# Substitutions in a nanobody against a DUF4287 protein

The target is a DUF4287 domain-containing protein from Actinomycetes, possibly just one domain of it. All structures and binding outcomes here are computed, and none is measured in an assay.

Target sequence: MTSPGRGPAISYPAIEKKYGKSIDEWMKIIGTSPLTKTGELVNWLKSDHQVGHGHAMALVHRYQQEKAGA

Starting nanobody: QVQLVESGGGLVQAGGSLRLSCAASRRIDNLVHMAWFRQAPGKEREFVAKIFWYDGSATYGDSVKGRFTISRDKGKNTVYLQMDSLKPEDTAVYYCAARSYRYSSGSYTKYNYWGQGTQVTVSS

Co-folded model of the target and the binder:
Amino acid sequence: MTSPGRGPAISYPAIEKKYGKSIDEWMKIIGTSPLTKTGELVNWLKSDHQVGHGHAMALVHRYQQEKAGA
Amino acid sequence: QVQLVESGGGLVQAGGSLRLSCAASRRIDNLVHMAWFRQAPGKEREFVAKIFWYDGSATYGDSVKGRFTISRDKGKNTVYLQMDSLKPEDTAVYYCAARSYRYSSGSYTKYNYWGQGTQVTVSS
Repeated sequence: MTSPGRGPAISYPAIEKKYGKSIDEWMKIIGTSPLTKTGELVNWLKSDHQVGHGHAMALVHRYQQEKAGA
Repeated sequence: QVQLVESGGGLVQAGGSLRLSCAASRRIDNLVHMAWFRQAPGKEREFVAKIFWYDGSATYGDSVKGRFTISRDKGKNTVYLQMDSLKPEDTAVYYCAARSYRYSSGSYTKYNYWGQGTQVTVSS
């Protein structure tokens, strides 16, 4: 099962396998960032955690969706 | 087995304040939100406030915005509800709830832990 809404573009299990961290661990990591805007968080994951662009977009999108609760 | 236990309810005059607490008996894995709901006799349960566990961001129901504040203490697995400028219409049983999530399980898409509630009575 991937993110809610329209069909998934990125596989969460693939992200977990590639980086060795669960999605919950990634949400905790993002929550520790002083940054709040989506683009800033995406760039931060890419630069500070060496996450690929597509995966960073998926993780941050997931974070913002869970935060909104929609 | 996680238990949510509310406290701090009571009787208060209109215009007064109360602070509710809700403690989880142990850490909840994959916790996304903790929230407060309320239910007055003969009415449907109403969303009051929620807090996003990862960063502490809060969301409020329209009827309580500007009067109620949700906060958390992650170290104590506790959420609080500060209720100011109370009105008789705020009289209800207040329930604490928690939503946890695992992306591979559909069973965690809604509030899946609930407390027994604490009574708040606001007299005019």

Numbering runs sequentially along each chain rather than following an antibody scheme.

The nanobody sits on a largely helical surface. In CDR1, Asn30 and Val32 rest against target Asp24 and Glu66, respectively, while Arg27 lies near the like-charged target Lys28. In CDR2, Lys50, Phe52, Tyr54 and Asp55 together reach target Asp24, Met27, Lys28 and the stretch from Tyr63 to Ala68. In CDR3, Arg99 pairs with target Glu66, Tyr101 meets target Arg62, and Tyr103 meets target Glu16 and Ile23.

Each round modifies the best design so far, the incumbent, and is judged against it. Substituted residues always belong to the nanobody.

## Round 1

Phe52Leu, Ser57Ile and Asn112Asp together weaken predicted binding. In the incumbent, Phe52 lies against target Tyr63, Glu66 and Lys67, Ser57 grazes target Lys67, and Asn112 has no lasting contact. The variant cannot be placed reliably. Losing the flat aromatic ring may matter, but the three effects are inseparable.

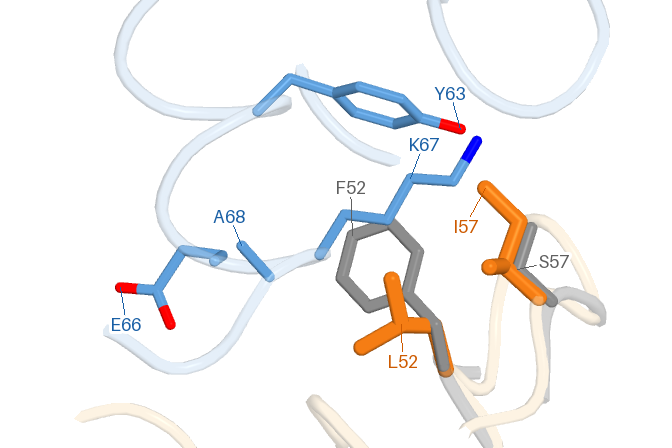
Phe52Leu and Ser57Ile, laid onto the earlier pose near target Tyr63, Glu66, Lys67 and Ala68, with old side chains gray, new ones orange and target residues blue. Each close-up shows one of several predicted models, with close polar atoms joined by dashes; the description keeps to bonds found in a majority of the models.

## Round 2

With Tyr54Asn, predicted affinity is lower. Tyr54 hydrogen-bonds to target Asp24 and covers target Met27, Lys28 and Tyr63. Asparagine can hydrogen-bond too, but is probably too short and polar to cover that patch, and no dependable pose emerges.

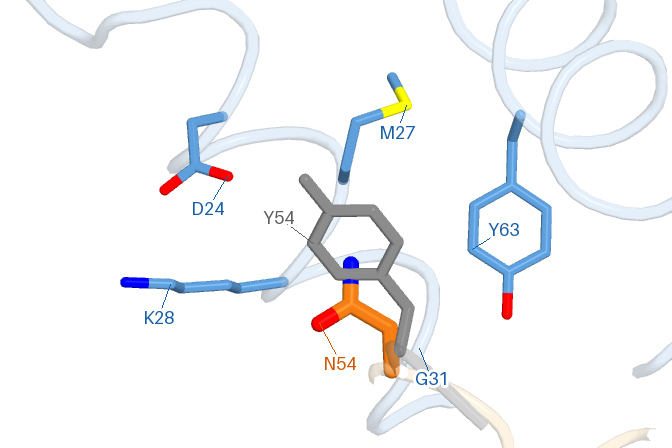
Tyr54Asn, laid onto the earlier pose near target Asp24, Met27, Lys28 and Tyr63.

## Round 3

In the His33Arg variant, modelled recognition of the target is greatly improved. His33 only brushes target Glu66, Lys67 and Gly69, whereas Arg33 hydrogen-bonds to the Glu66 backbone and rests on Gly69. Nanobody Lys50 also gains a hydrogen bond to the target's Lys67 backbone and contact with Gly69, although Arg99 now sits near the like-charged target Arg62.

The last turn of a helix exposes backbone carbonyls, which plausibly suit a long, positive hydrogen-bond donor. This variant becomes the incumbent.

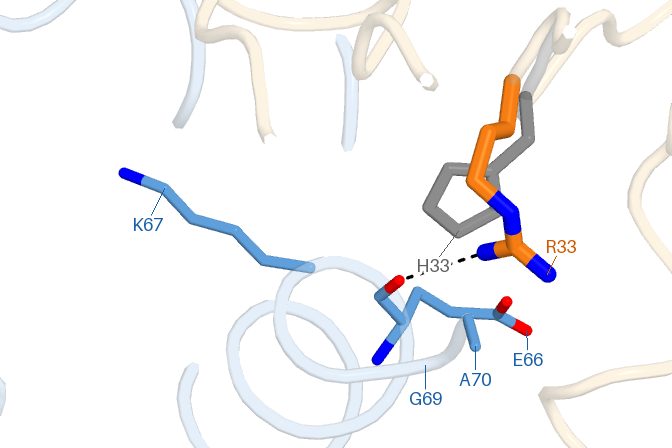
His33Arg beside target Glu66, Lys67, Gly69 and Ala70.

## Round 4

The predicted interaction suffers badly with Ser57Arg. Ser57 only skims target Lys67, yet the variant has no credible pose. A bulky, positive side chain may crowd or repel that lysine.

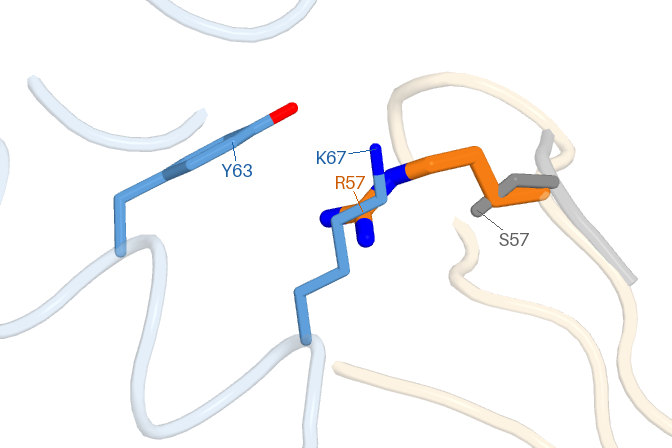
Ser57Arg, laid onto the earlier pose near target Tyr63 and Lys67.

## Round 5

Phe52Tyr sharply weakens predicted binding. Phe52 nestles against target Tyr63, Glu66 and Lys67, and with just a hydroxyl added the complex is no longer modelled with confidence. The site may lack room or a bonding partner for that group. The incumbent keeps Phe52.

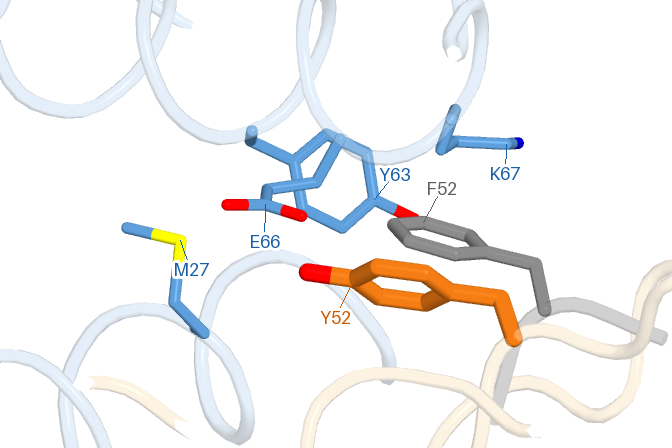
Phe52Tyr beside target Met27, Tyr63, Glu66 and Lys67.

## Round 6

With Tyr103Asp, Tyr108Arg and Thr109Val, computed affinity is far lower. Tyr103 covers target Tyr12, Pro13 and Glu16, hydrogen-bonding to Glu16 and, through its backbone, to target Arg62. Tyr108 lies on target Arg62, Gln65 and Glu66, and Thr109 grazes target Ala70.

None of the replacements holds a steady contact, although nanobody Arg33 gains a salt bridge with target Glu66. Trading the rings for charges that match nearby target Glu16 and Arg62 is a plausible cause.

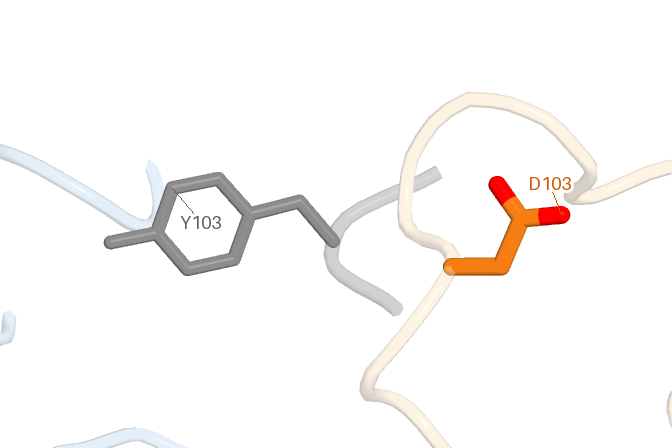
Tyr103Asp, with the old binder laid onto the new pose and no target residue close enough to draw.

## Round 7

In the Val32Leu, Phe52Tyr and Arg99His variant, predicted recognition is much poorer. Val32 touches target Glu66 and Arg99 forms a salt bridge with it, which a shorter, mostly neutral histidine is unlikely to preserve. The pose is uncertain, and since Phe52Tyr is damaging alone, little can be said of its companions.

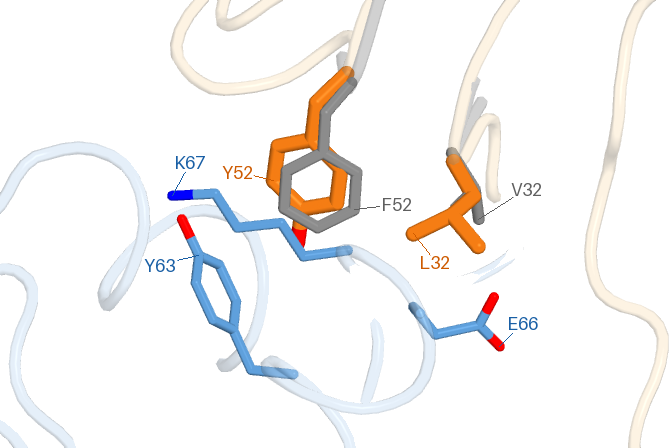
Phe52Tyr and Val32Leu, laid onto the earlier pose near target Tyr63, Glu66 and Lys67.

## Round 8

The modelled interaction suffers heavily under Tyr54Lys, Tyr101Lys and Tyr111Phe. Tyr54 lies against target Lys28, and Tyr101 contacts target Ile23 and Asp24 and hydrogen-bonds to target Arg62, so each lysine could meet a like charge. Tyr111 hydrogen-bonds to the target's Ala70 backbone, which a phenylalanine side chain cannot do. With no reliable pose, the cause stays open.

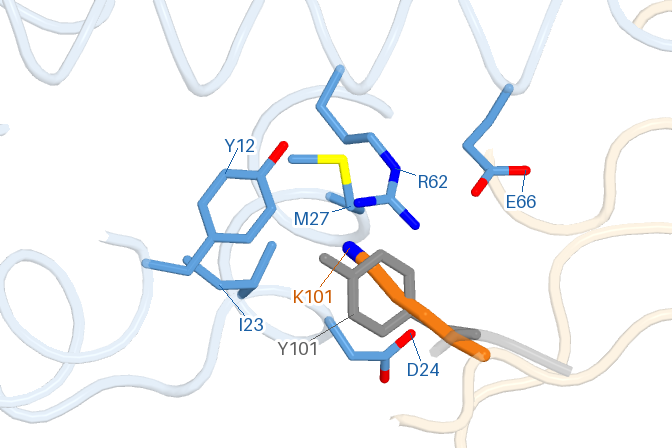
Tyr101Lys, laid onto the earlier pose near target Ile23, Asp24, Arg62 and Glu66.

## Round 9

Asn30Gly, Arg33Tyr and Thr109Glu greatly weaken predicted binding. Asn30 touches target Asp24, Thr109 barely reaches target Ala70, and Arg33 bonds to the target's Glu66 backbone. The variant finds no convincing placement. Given round 3, losing the arginine is a likely contributor, though it is not isolated here.

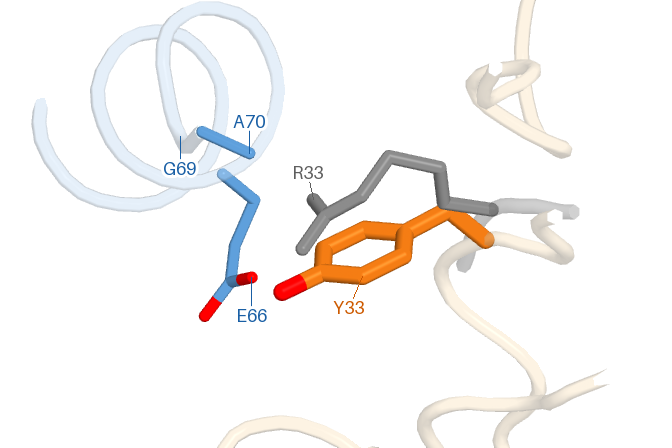
Arg33Tyr beside target Glu66, Gly69 and Ala70.

## Round 10

With Asp55Val, expected affinity is far lower. Asp55 hydrogen-bonds to target Tyr63 and forms a salt bridge with target Lys67. Valine's nonpolar side chain can do neither, which probably explains why no trustworthy pose remains.

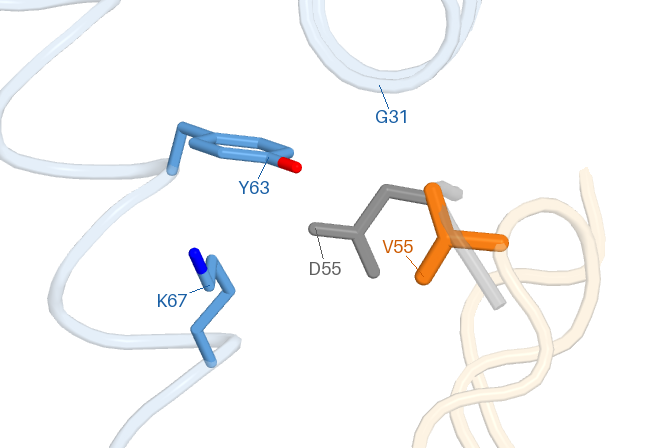
Asp55Val beside target Gly31, Tyr63 and Lys67.

## Round 11

In the Tyr54Asp, Asp55Tyr and Arg99Lys variant, computed recognition is much poorer. The exchange removes the ring from target Met27 and Lys28 and takes away the acid paired with target Lys67. Lys99 retains the charge that pairs with target Glu66, but the pose is too uncertain to show whether it does so.

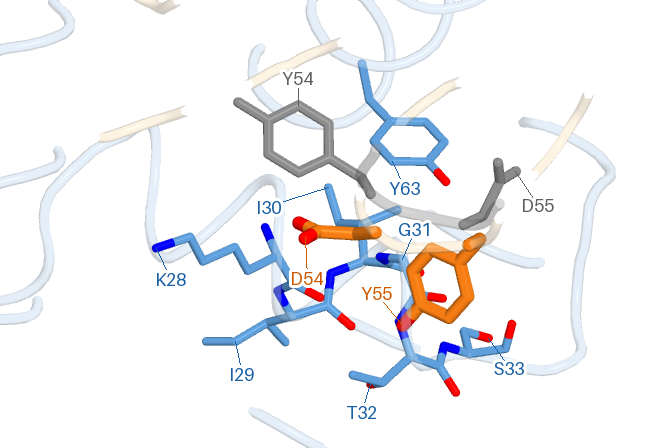
Asp55Tyr and Tyr54Asp, laid onto the earlier pose near target Lys28, Gly31 and Tyr63.

## Round 12

The predicted interaction suffers severely with Leu31Pro, Arg33Ala and Ser57Ile. Alanine lacks Arg33's reach toward target Glu66 and Gly69. Leu31 makes no steady contact, but proline could reshape CDR1, while isoleucine adds bulk beside target Lys67. No dependable pose is available to separate these possibilities.

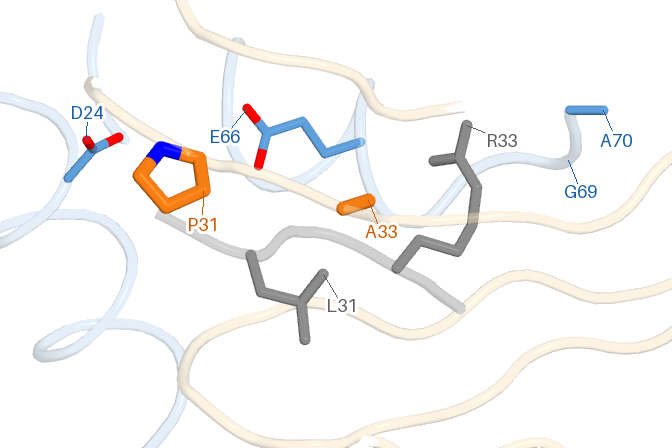
Arg33Ala and Leu31Pro near target Asp24, Glu66, Gly69 and Ala70.

## Round 13

Phe52Leu, Ser57Ile and Tyr103Arg drastically weaken predicted binding. One ring is taken from target Tyr63, Glu66 and Lys67, and another from target Tyr12, Pro13 and Glu16. Arginine could in principle pair with Glu16, but the variant has no clear placement. The first two substitutions also figure in round 1's loss.

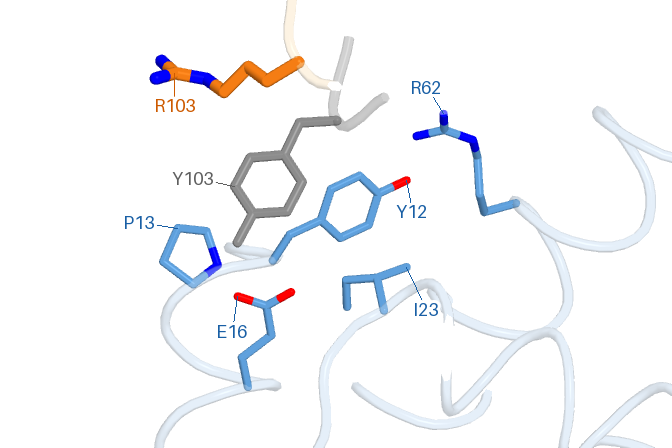
Tyr103Arg, laid onto the earlier pose near target Tyr12, Pro13, Glu16 and Arg62.

## Round 14

With Val32Ile, modelled affinity is lower. Isoleucine rests on target Glu66 just as valine does. Elsewhere in the nanobody, Arg33 gains a salt bridge with that glutamate and Tyr101 loses its hydrogen bond to target Arg62. The extra bulk may nudge neighboring loops, but the contacts do not clearly explain the decline.

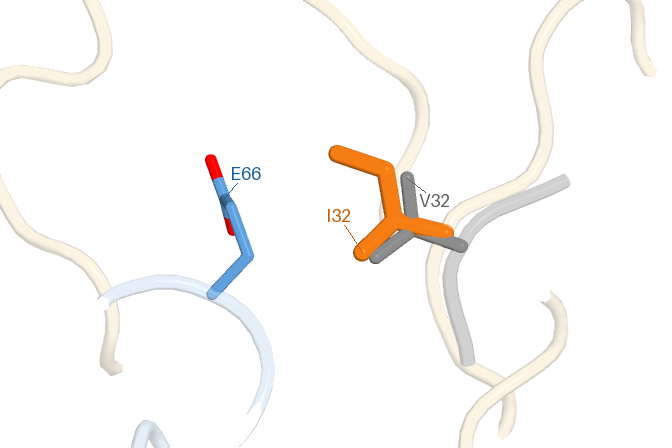
Val32Ile beside target Glu66.

## Round 15

In the Arg33Tyr, Phe52Tyr and Tyr103Arg variant, predicted recognition is far poorer. The substitutions replace the residues that meet the target's Glu66 backbone, Tyr63 and Glu16, respectively, and no reliable pose results. Phe52Tyr could account for the loss by itself.

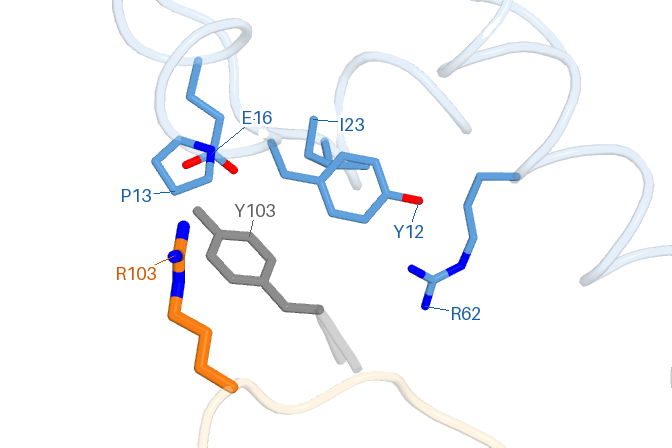
Tyr103Arg, laid onto the earlier pose near target Tyr12, Pro13, Glu16 and Ile23.

## Round 16

The computed interaction suffers greatly with Phe52Arg, Tyr101Ser and Ser105Lys. Arginine replaces a ring lying against target Lys67, serine offers little surface to target Ile23, Asp24 and Arg62, and lysine replaces a serine that skims Arg62. Charge repulsion is plausible, but the unresolved pose cannot confirm it.

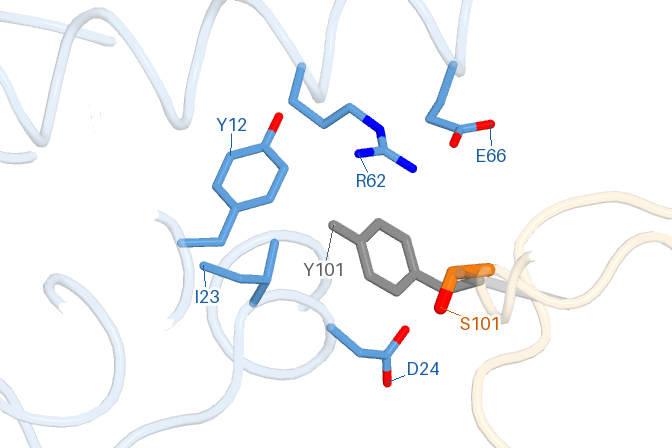
Tyr101Ser, laid onto the earlier pose near target Ile23, Asp24, Arg62 and Glu66.

## Round 17

Phe52Tyr, Asp55Phe and Tyr108Gly weaken predicted binding by a wide margin. Besides adding the unfavorable hydroxyl at position 52, they remove the acid facing target Lys67 and the ring on target Arg62, Gln65 and Glu66. The variant has no credible placement, and any of the three may contribute.

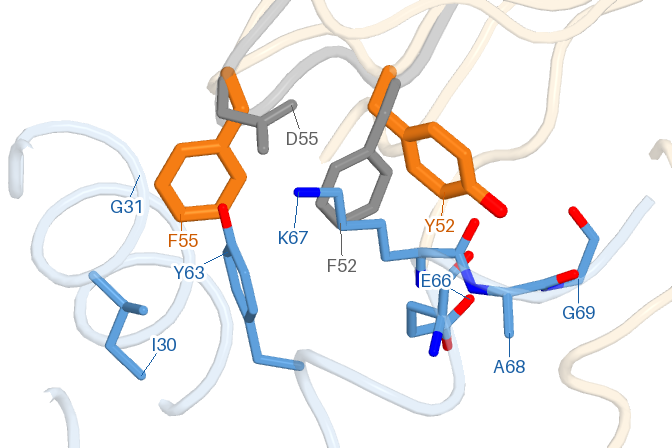
Phe52Tyr and Asp55Phe, laid onto the earlier pose near target Tyr63, Glu66 and Lys67.

## Round 18

With Asp55Asn, predicted affinity is much lower. Asparagine is about the size of aspartate and could still hydrogen-bond to target Tyr63, but cannot form a salt bridge with target Lys67. The pose becomes unreliable, as with valine, suggesting that the negative charge itself matters.

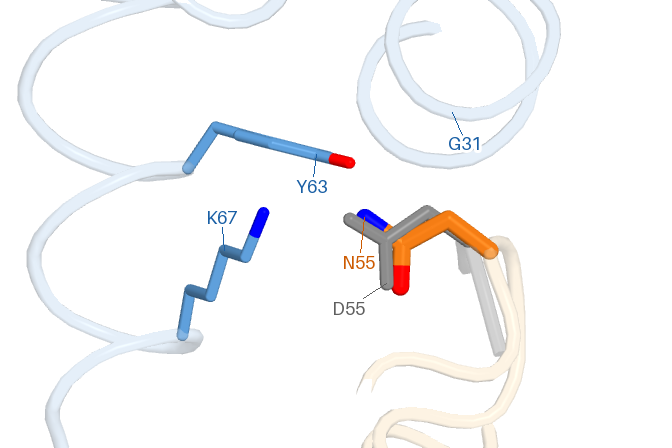
Asp55Asn, laid onto the earlier pose near target Gly31, Tyr63 and Lys67.

## Round 19

In the Tyr54Phe, Tyr101Val and Tyr108Phe variant, modelled recognition is improved. Phe54 stays on target Met27 and Lys28, giving up Tyr63 and the hydrogen bond to Asp24. Val101 sheds the tyrosine's packing on target Ile23, Asp24 and Arg62, and bonds to Arg62 through its backbone. Phe108 stays on target Gln65 and Glu66 but leaves Arg62.

Elsewhere in the nanobody, Arg33 and Arg102 gain salt bridges with target Glu66 and Glu16, respectively, and Arg99 is no longer near target Arg62. Tyr103 gains contact with target Ile23 but loses its backbone bond to Arg62, and Asn30 leaves target Asp24.

The smaller side chains may let CDR3 settle better, though no substitution can be credited alone. The Arg33 salt bridge is insufficient as an explanation, since it also appears in rounds 6 and 14. This variant becomes the incumbent.

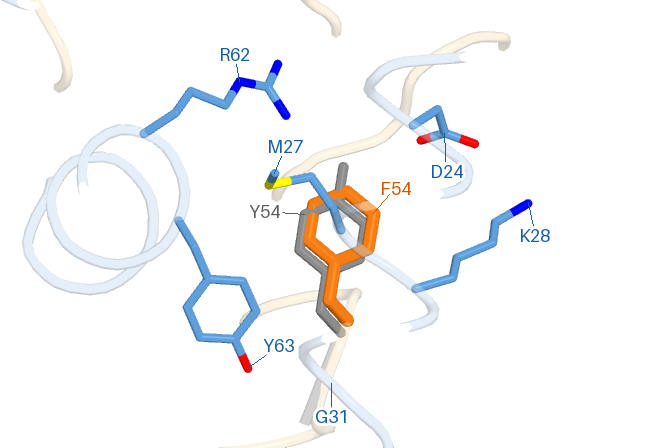
Tyr54Phe beside target Asp24, Met27, Lys28 and Tyr63.

## The final design

The best design overall carries His33Arg, Tyr54Phe, Tyr101Val and Tyr108Phe. Its interface is modelled with confidence, and its predicted binding is far better than the starting nanobody's.

Final nanobody: QVQLVESGGGLVQAGGSLRLSCAASRRIDNLVRMAWFRQAPGKEREFVAKIFWFDGSATYGDSVKGRFTISRDKGKNTVYLQMDSLKPEDTAVYYCAARSVRYSSGSFTKYNYWGQGTQVTVSS

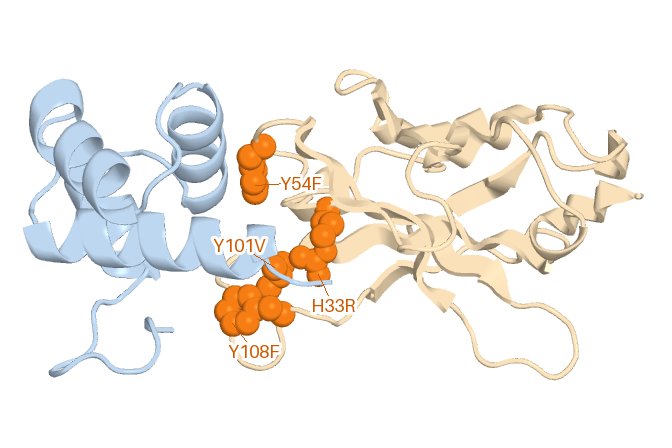
The final complex, with the target pale blue, the nanobody pale orange and side chains that differ from the start shown as orange spheres.

## What the target wants

The predictions favor long, positive side chains around the end of the target's last helix. Nanobody Arg33 and Arg99 pair with target Glu66, while Lys50 bonds to the target backbone from Lys67 to Gly69. Nearby, they favor a negative Asp55 facing target Tyr63 and Lys67, a hydroxyl-free Phe52, and small residues at Val32 and Ser57.

Aromatic rings appear to suit target Met27 and Lys28, covered by nanobody position 54, and target Gln65 and Glu66, covered by position 108. Neither needs a hydroxyl in the final combination, and valine suffices at position 101. The rest of CDR3 extends the modelled interface: Arg102 and Tyr103 engage target Glu16, Tyr103 also covers target Tyr12, Pro13 and Ile23, Ser104 bonds to target Arg62 and Glu66, and Tyr111 holds target Ala70. These positions are not tested singly.

The clearest things to avoid, by prediction, are neutralizing Asp55, adding a hydroxyl to Phe52 and placing arginine at position 57, followed by asparagine at 54 and isoleucine at 32. Replacing Arg33 or Tyr103 in the later designs also fares poorly, though only ever alongside other substitutions.